# Fitting a minibinder to a monooxygenase component B-like protein

A lone tryptophan sat in a loop of the binding site, on a surface it shared with several arginines. The target was the nitrilotriacetate monooxygenase component B-like protein from Roseobacteraceae, and the binder was a helical design of 68 residues. None of the designs was made or assayed; all structures and outcomes were computed.

Target sequence: MTAQDLTMTTLTDDFRTSLRLCAASISLVTARDETGGWHGMAVTSSGSLSMEPPSMMVAINRTASIHPVILRNGRFALNLMGEDRLDLLERFSRSDMRDQRFVPGEWTDAVGGVPALKDALSTHICSVVERHDFGTHTVFFGAVEDVILPRTDQATAPILWLNGARASVATPLTD

Starting binder sequence: STEELVDAQLKFIKGEGTFDELAEQFLENGLGSAEKIEKFRELSKEDPNFKEAFIDEQDFEDFEFYKL

Computed backbone of the complex, before any changes:
């Protein structure tokens, strides 16, 4: 092992540690394939981009099964998860629960047939307008086609991810 | 190329391609290693549902999410 190899190992470990210090919300990215099948995965890599136009971005590993679906269909949804749906996060995080992810009645067809979670905190339906590959991931830039706000109150906090585990907000914010 | 990778991934999802064809495209695109691919072959022998989850990012130890 060279000195450069040891330096890269330390960098990677420090990078992983630093990322675990960043709290993030969890969304389910969802898409529909050419046969009408639904795909999804949990992500912490989504974020807002621009207000003009309204736009979101998400980074997707090129080995993930949803990657080719988004790339070919050109449309995806970002479903922000509330802390009352940890059961759903588990189903989308375990490979042995893949067949249990899209339970009938929990999802609706949104624009372009993309699955939208009926009880998400919010759902953004996005049309891919640009993509850039870097390293192991593709960053998709999506123009927002629709915003779905299915809940009538704001009592449920989003799931927070911190240090490789779920976290919660210590004190709810009031208007 | 990204197009060749995506073609192989979609064929595999449809059941029309082989694991070896998909694995070759992963390696040609710098995604994974021969060691990781062999680990997945062994796991697929032990779990009849593993094939369906192979491409899922969570099964590569990287939650995109760095939880690992």
């Amino acid at each position: 092992m060279t000195a450069q190899d040891l330096t890269m190992t330390t960098l990677t470990d420090d990078f992983r540690t630093s990322l675990r210090l960043c709290a993030a919300s969890i969304s389910l990215v969802t898409a529909r394939d050419e046969t009408g099948g639904w795909h999804g995965m949990a992500v912490t890599s989504s974020g807002s981009l621009s207000m003009e136009p309204p736009s979101m971005m998400v980074a997707i590993n090129r080995t993930a099964s949803i990657h080719p679906v988004i790339l070919r269909n050109g449309r995806f949804a970002l479903n922000l998860m509330g802390e009352d749906r940890l059961d759903l996060l588990e189903r989308f995080s375990r490979s042995d629960m893949r067949d249990q992810r899209f339970v009938p009645g929990e999802w609706t067809d949104a624009v372009g047939g993309v699955p939208a979670l009926k009880d998400a905190l919010s759902t953004h339906i996005c049309s891919v307008v640009e993509r850039h590959d870097f390293g192991t991931h593709t960053v998709f830039f999506g123009a927002v086609e629709d915003v779905i706000l299915p809940r009538t109150d704001q009592a449920t906090a989003p799931i927070l991810w911190l240090n490789g585990a779920r976290a919660s907000v210590a004190t709810p914010l009031t208007d | 190329s990204t197009e060749e990778l995506v073609d192989a991934q979609l064929k595999f999802i449809k059941g029309e391609g082989t694991f070896d064809e998909l694995a070759e495209q992963f390696l040609e695109n710098g995604l994974g290693s021969a060691e990781k691919i062999e680990k997945f072959r062994e796991l697929s022998k032990e779990d009849p549902n593993f094939k369906e989850a192979f491409i899922d990012e969570q099964d590569f130890e990287d939650f995109e999410f760095y939880k690992l």

## Binder helices 4 and 1

Round 1 changed binder phenylalanine 60 to tryptophan and glutamate 64 to methionine. Neither original residue touched the target steadily. The pair was predicted to be damaging relative to the starting design. The variant could not be placed reliably, so contacts offered no explanation.

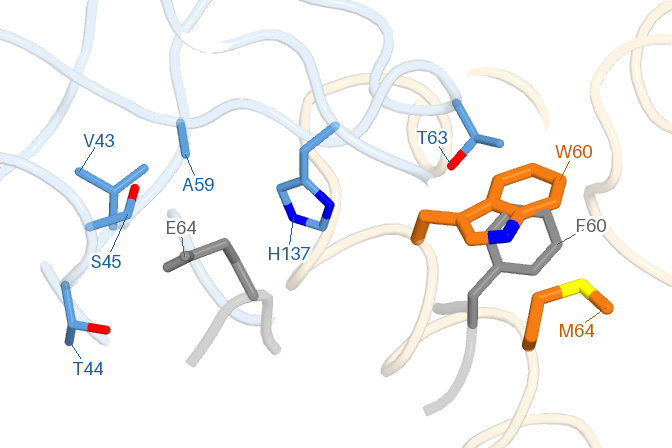
Phenylalanine 60 to tryptophan and glutamate 64 to methionine, overlaid on the earlier pose near target Thr44, Thr63 and His137, with old side chains gray, new ones orange and target residues blue. Only one of the repeated predictions is pictured each time, with dashes for its possible hydrogen bonds; a bond that most other predictions lack is treated as absent in the text.

Round 2 changed aspartate 7 to histidine in helix 1, where the aspartate had formed a salt bridge with target Arg72. This was expected to reduce affinity. No dependable pose emerged, perhaps because a mostly neutral histidine could not replace the charge pairing.

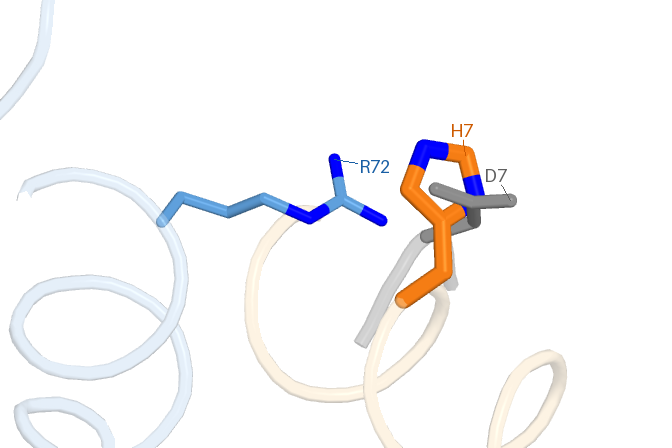
Aspartate 7 to histidine, overlaid on the earlier pose beside target Arg72.

In round 3, helix 4 took two changes, aspartate 56 to lysine and phenylalanine 65 to aspartate. Asp56 had paired with target Arg98 and Arg101, while Phe65 had rested on target Val43 and Thr44. The combination was predicted to be tolerated, without gain, and was not kept. The binder shifted: Lys56 paired with target Asp99, binder Asp59 picked up target Arg98, and Asp65 had no steady partner. The new pairings may have offset the losses.

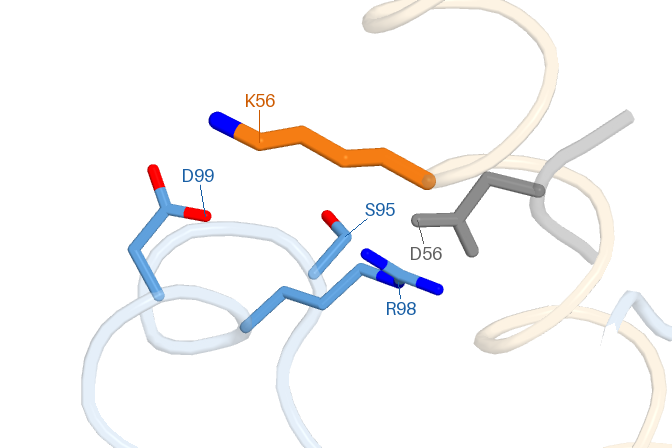
Aspartate 56 to lysine near target Ser95, Arg98 and Asp99, with the old binder overlaid on the new pose.

## Around the target's arginines

Round 4 changed the binder's terminal leucine 68 to lysine. The leucine's backbone had hydrogen-bonded to target Arg20. The change was expected to enhance affinity greatly, and this design became the running best. The backbone bond persisted, binder Asp56 gained a hydrogen bond to target Ser95, and binder Asp62 settled against target Asn61. Lysine may have suited an exposed chain end better, though its own contacts did not explain the gain.

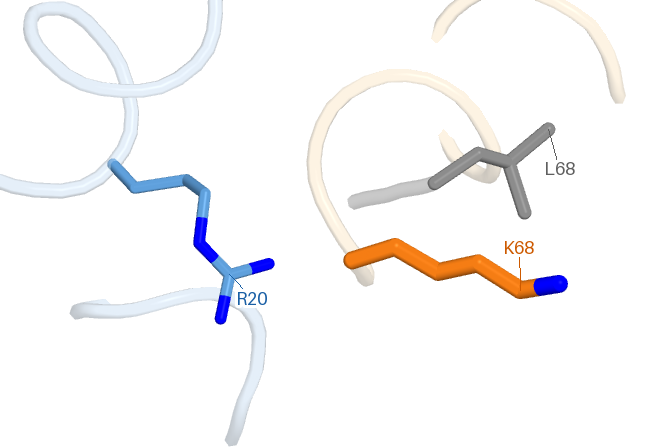
Leucine 68 to lysine beside target Arg20.

Round 5 tried aspartate 56 to lysine alone, at a position then engaging target Ser95, Arg98 and Arg101. It was predicted to be damaging. Lys56 still lay against Ser95 and Arg98 but lacked the hydrogen bond and salt bridges. Unlike in round 3, it did not pair with target Asp99, which probably left its positive charge uncompensated near the arginines.

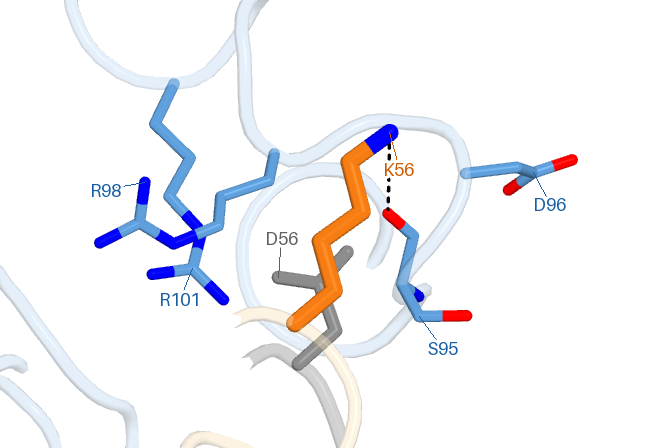
Aspartate 56 to lysine among target Ser95, Asp96, Arg98 and Arg101.

Round 6 changed glutamate 3 to arginine, replacing another helix 1 salt-bridge partner of target Arg72. Affinity was expected to be sharply reduced. The model gave no trustworthy placement, and repulsion between the arginines was a plausible cause.

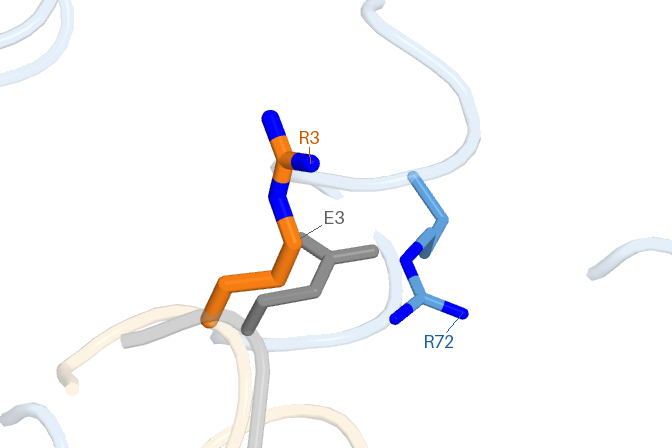
Glutamate 3 to arginine, overlaid on the earlier pose beside target Arg72.

Round 7 combined glutamate 3 to aspartate with glycine 32 to methionine. Glu3 had bridged to target Arg72, whereas Gly32, in a binder loop, had no lasting contact. Together they were predicted to be advantageous, and both joined Lys68 in the running best. Asp3 only grazed Arg72, and Met32 found no steady partner. Binder Phe63 gained contact with target Thr44, while hydrogen bonds to target Asp133 and Arg62 disappeared. The source of the benefit was unclear, but the salt bridge at position 3 appeared dispensable.

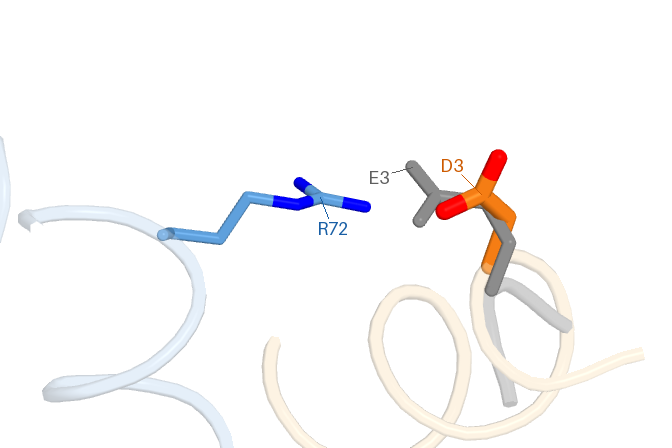
Glutamate 3 to aspartate beside target Arg72.

## The aromatic and polar face of helix 4

Round 8 changed aspartate 7 to asparagine and phenylalanine 63 to arginine. Asp7 had paired with target Arg72, and Phe63 had nestled against target Ile26, Thr44 and Trp161. The pair was predicted to be severely damaging. In a shifted pose, Asn7 hydrogen-bonded to Arg72, Arg63 hardly reached Trp161, and binder Asp59 lost its hydrogen bonds to target Ser65. Either the lost salt bridge or a charge facing a largely nonpolar patch could have been responsible.

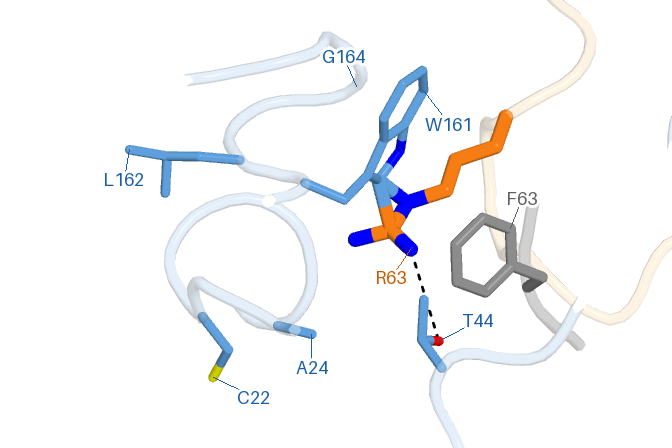
Phenylalanine 63 to arginine near target Thr44 and Trp161, with the old binder overlaid on the new pose.

Round 9 changed glutamine 58 to alanine. The glutamine had both leaned on target Thr63 and hydrogen-bonded to it. This single change was expected to reduce affinity greatly. Ala58 merely brushed target Met41, and the binder moved, losing the hydrogen bond from Asp56 to target Ser95 and the contact of Phe63 with target Ile26. Glutamine's reach and amide group probably helped hold the helix in register.

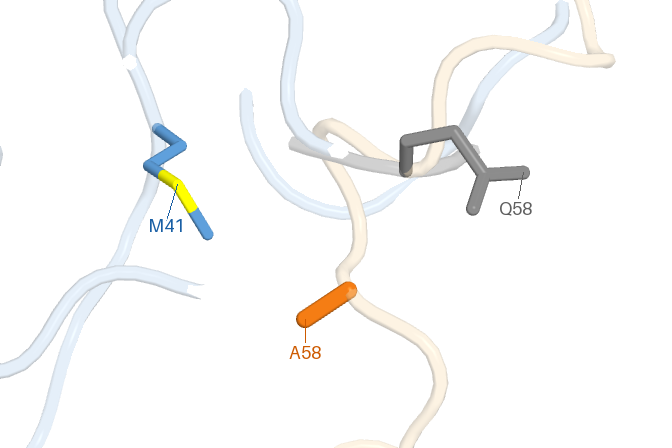
Glutamine 58 to alanine near target Met41, with the old binder overlaid on the new pose.

Round 10 paired aspartate 56 to serine with phenylalanine 63 to leucine. The aspartate had engaged target Ser95, Arg98 and Arg101, and the ring had met target Ile26, Thr44 and Trp161. These changes were predicted to be strongly damaging. Ser56 touched Ser95 and Arg98 without salt bridges, and Leu63 contacted target Ala42 instead of the ring's partners. Lost charge pairing and lost aromatic surface may both have contributed.

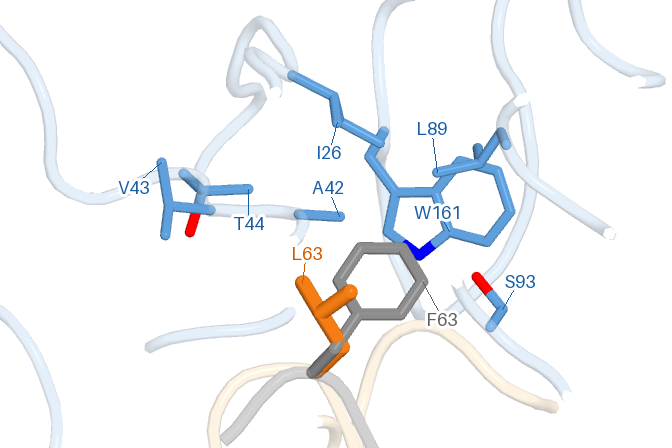
Phenylalanine 63 to leucine among target Ile26, Ala42, Thr44 and Trp161.

Round 11 changed aspartate 56 to glutamate, beside the same serine and arginines, and tyrosine 66 to glutamine, where the ring had lain on target Leu19. A large reduction in affinity was expected. Glu56 kept the salt bridges but not the hydrogen bond to target Ser95. Gln66 left Leu19 and hydrogen-bonded to target Thr44 and, backbone to backbone, Gly164. Retaining the charge was apparently insufficient, though the effects of a longer acid and a missing ring could not be separated.

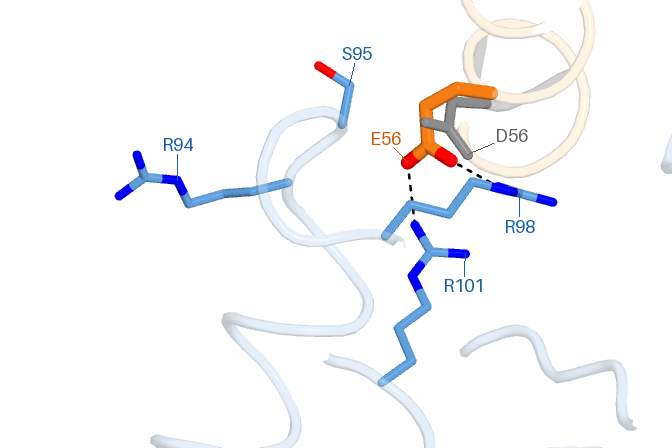
Aspartate 56 to glutamate among target Arg94, Ser95, Arg98 and Arg101.

Round 12 changed phenylalanine 60 to tyrosine and phenylalanine 65 to leucine. In the running best, Phe60 rested on target Ser93 and Arg94, and Phe65 on target Arg16. The pair was predicted to be damaging. Tyr60 retained only Ser93, while Leu65 stayed against Arg16. The binder's tail gained backbone hydrogen bonds, but its Lys67 left target Trp161, so lost packing may have outweighed the new bonds.

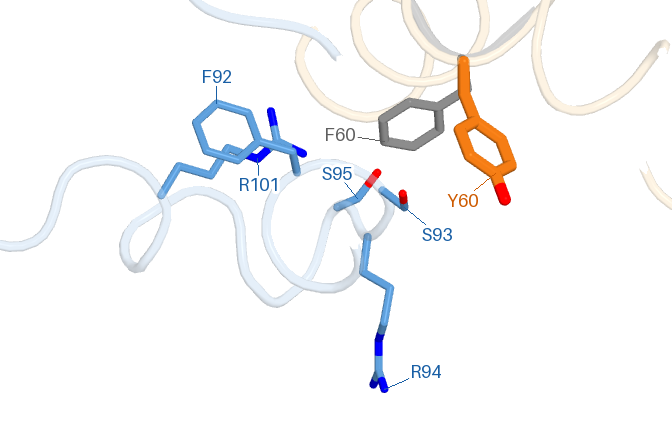
Phenylalanine 60 to tyrosine near target Phe92, Ser93 and Arg94.

## The target's Trp161 and Arg62 loops

Round 13 changed threonine 2 to serine and lysine 67 to valine. Thr2, in helix 1, had skimmed target Arg62, Leu71 and Asp133, and Lys67, in helix 4, had lain against target Trp161. The combination was expected to enhance affinity, and both changes entered the running best. Ser2 made no steady contact, while Val67 touched Trp161 and target Thr44, which binder Phe63 gave up. A compact nonpolar side chain plausibly suited this patch, although valine's contribution was not isolated.

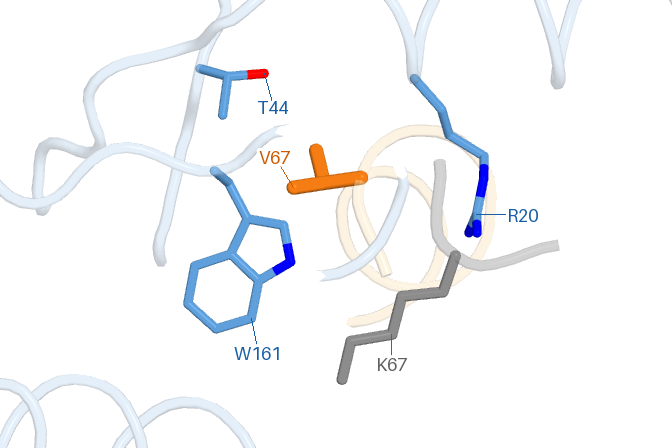
Lysine 67 to valine near target Arg20, Thr44 and Trp161, with the old binder overlaid on the new pose.

Round 14 changed valine 67 to methionine, at that contact with target Thr44 and Trp161. Methionine was predicted to be tolerated, with little difference, so valine stayed. Met67 kept the same partners and added a backbone hydrogen bond to Trp161, suggesting room for more than one nonpolar shape.

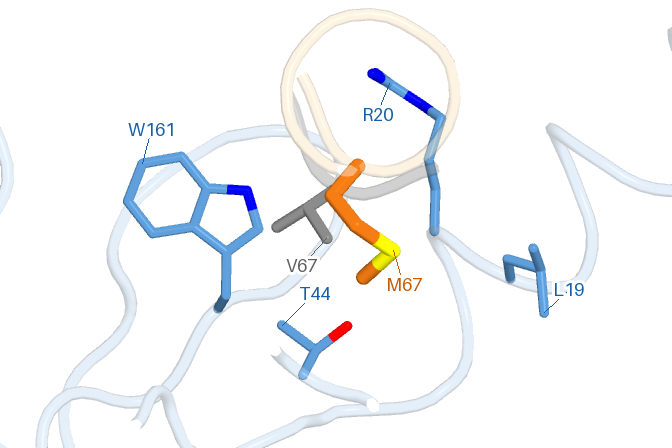
Valine 67 to methionine among target Leu19, Arg20, Thr44 and Trp161.

Round 15 changed leucine 31 to methionine and aspartate 62 to glutamate. The binder's loop leucine had touched target Arg62 and Thr63, and its helix 4 aspartate had hydrogen-bonded to target Asn61 and His137. The pair was predicted to be highly damaging. Met31 kept leucine's partners, while Glu62 held His137 but lost Asn61. The longer acid may have fitted poorly, though methionine could have shared the blame.

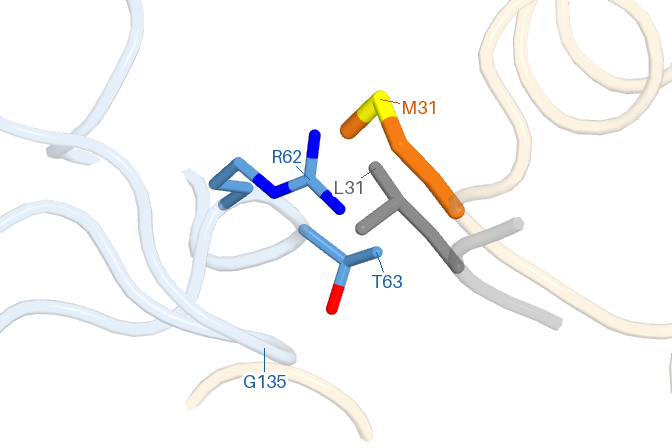
Leucine 31 to methionine near target Arg62, Thr63 and Gly135.

## The whole interface

The best design overall came from round 13 and carried Ser2, Asp3, Met32, Val67 and Lys68. Its interface was modelled with confidence, and its changes together were expected to enhance affinity greatly over the start.

Final binder sequence: SSDELVDAQLKFIKGEGTFDELAEQFLENGLMSAEKIEKFRELSKEDPNFKEAFIDEQDFEDFEFYVK

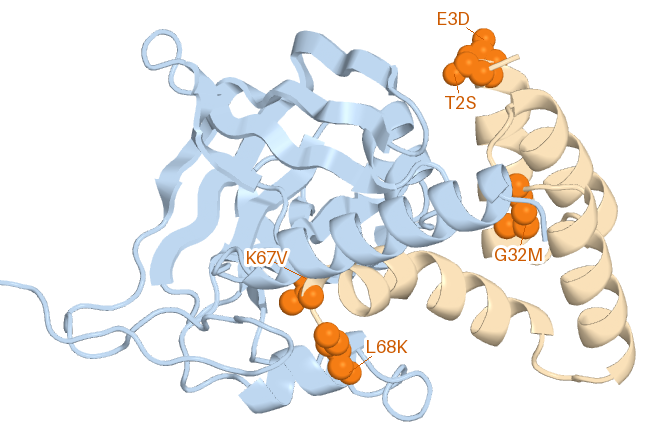
The final complex, with the target pale blue, the binder pale orange and side chains that differ from the start as orange spheres.

The predictions favored a binder that met the target's arginines with acids: Asp7 against target Arg72, and Asp56 against target Arg98 and Arg101. They also favored polar side chains of suitable reach, most clearly Gln58 at target Thr63 and, less certainly, Asp62 at target Asn61 and His137.

On evidence from paired changes, aromatic rings were preferred at binder Phe60, Phe63 and Tyr66, which finally faced target Ser93 and Arg94, Ile26 and Leu89, and Phe15 and Leu19, respectively. Valine or methionine at binder position 67 suited target Trp161, and lysine was much preferred to leucine at position 68.

The predictions argued against arginine at binder position 3, histidine at 7, alanine at 58 and an uncompensated lysine at 56. Even lengthening the aspartate at 56 or 62 called for caution, since each such change belonged to a pair predicted to be severely damaging.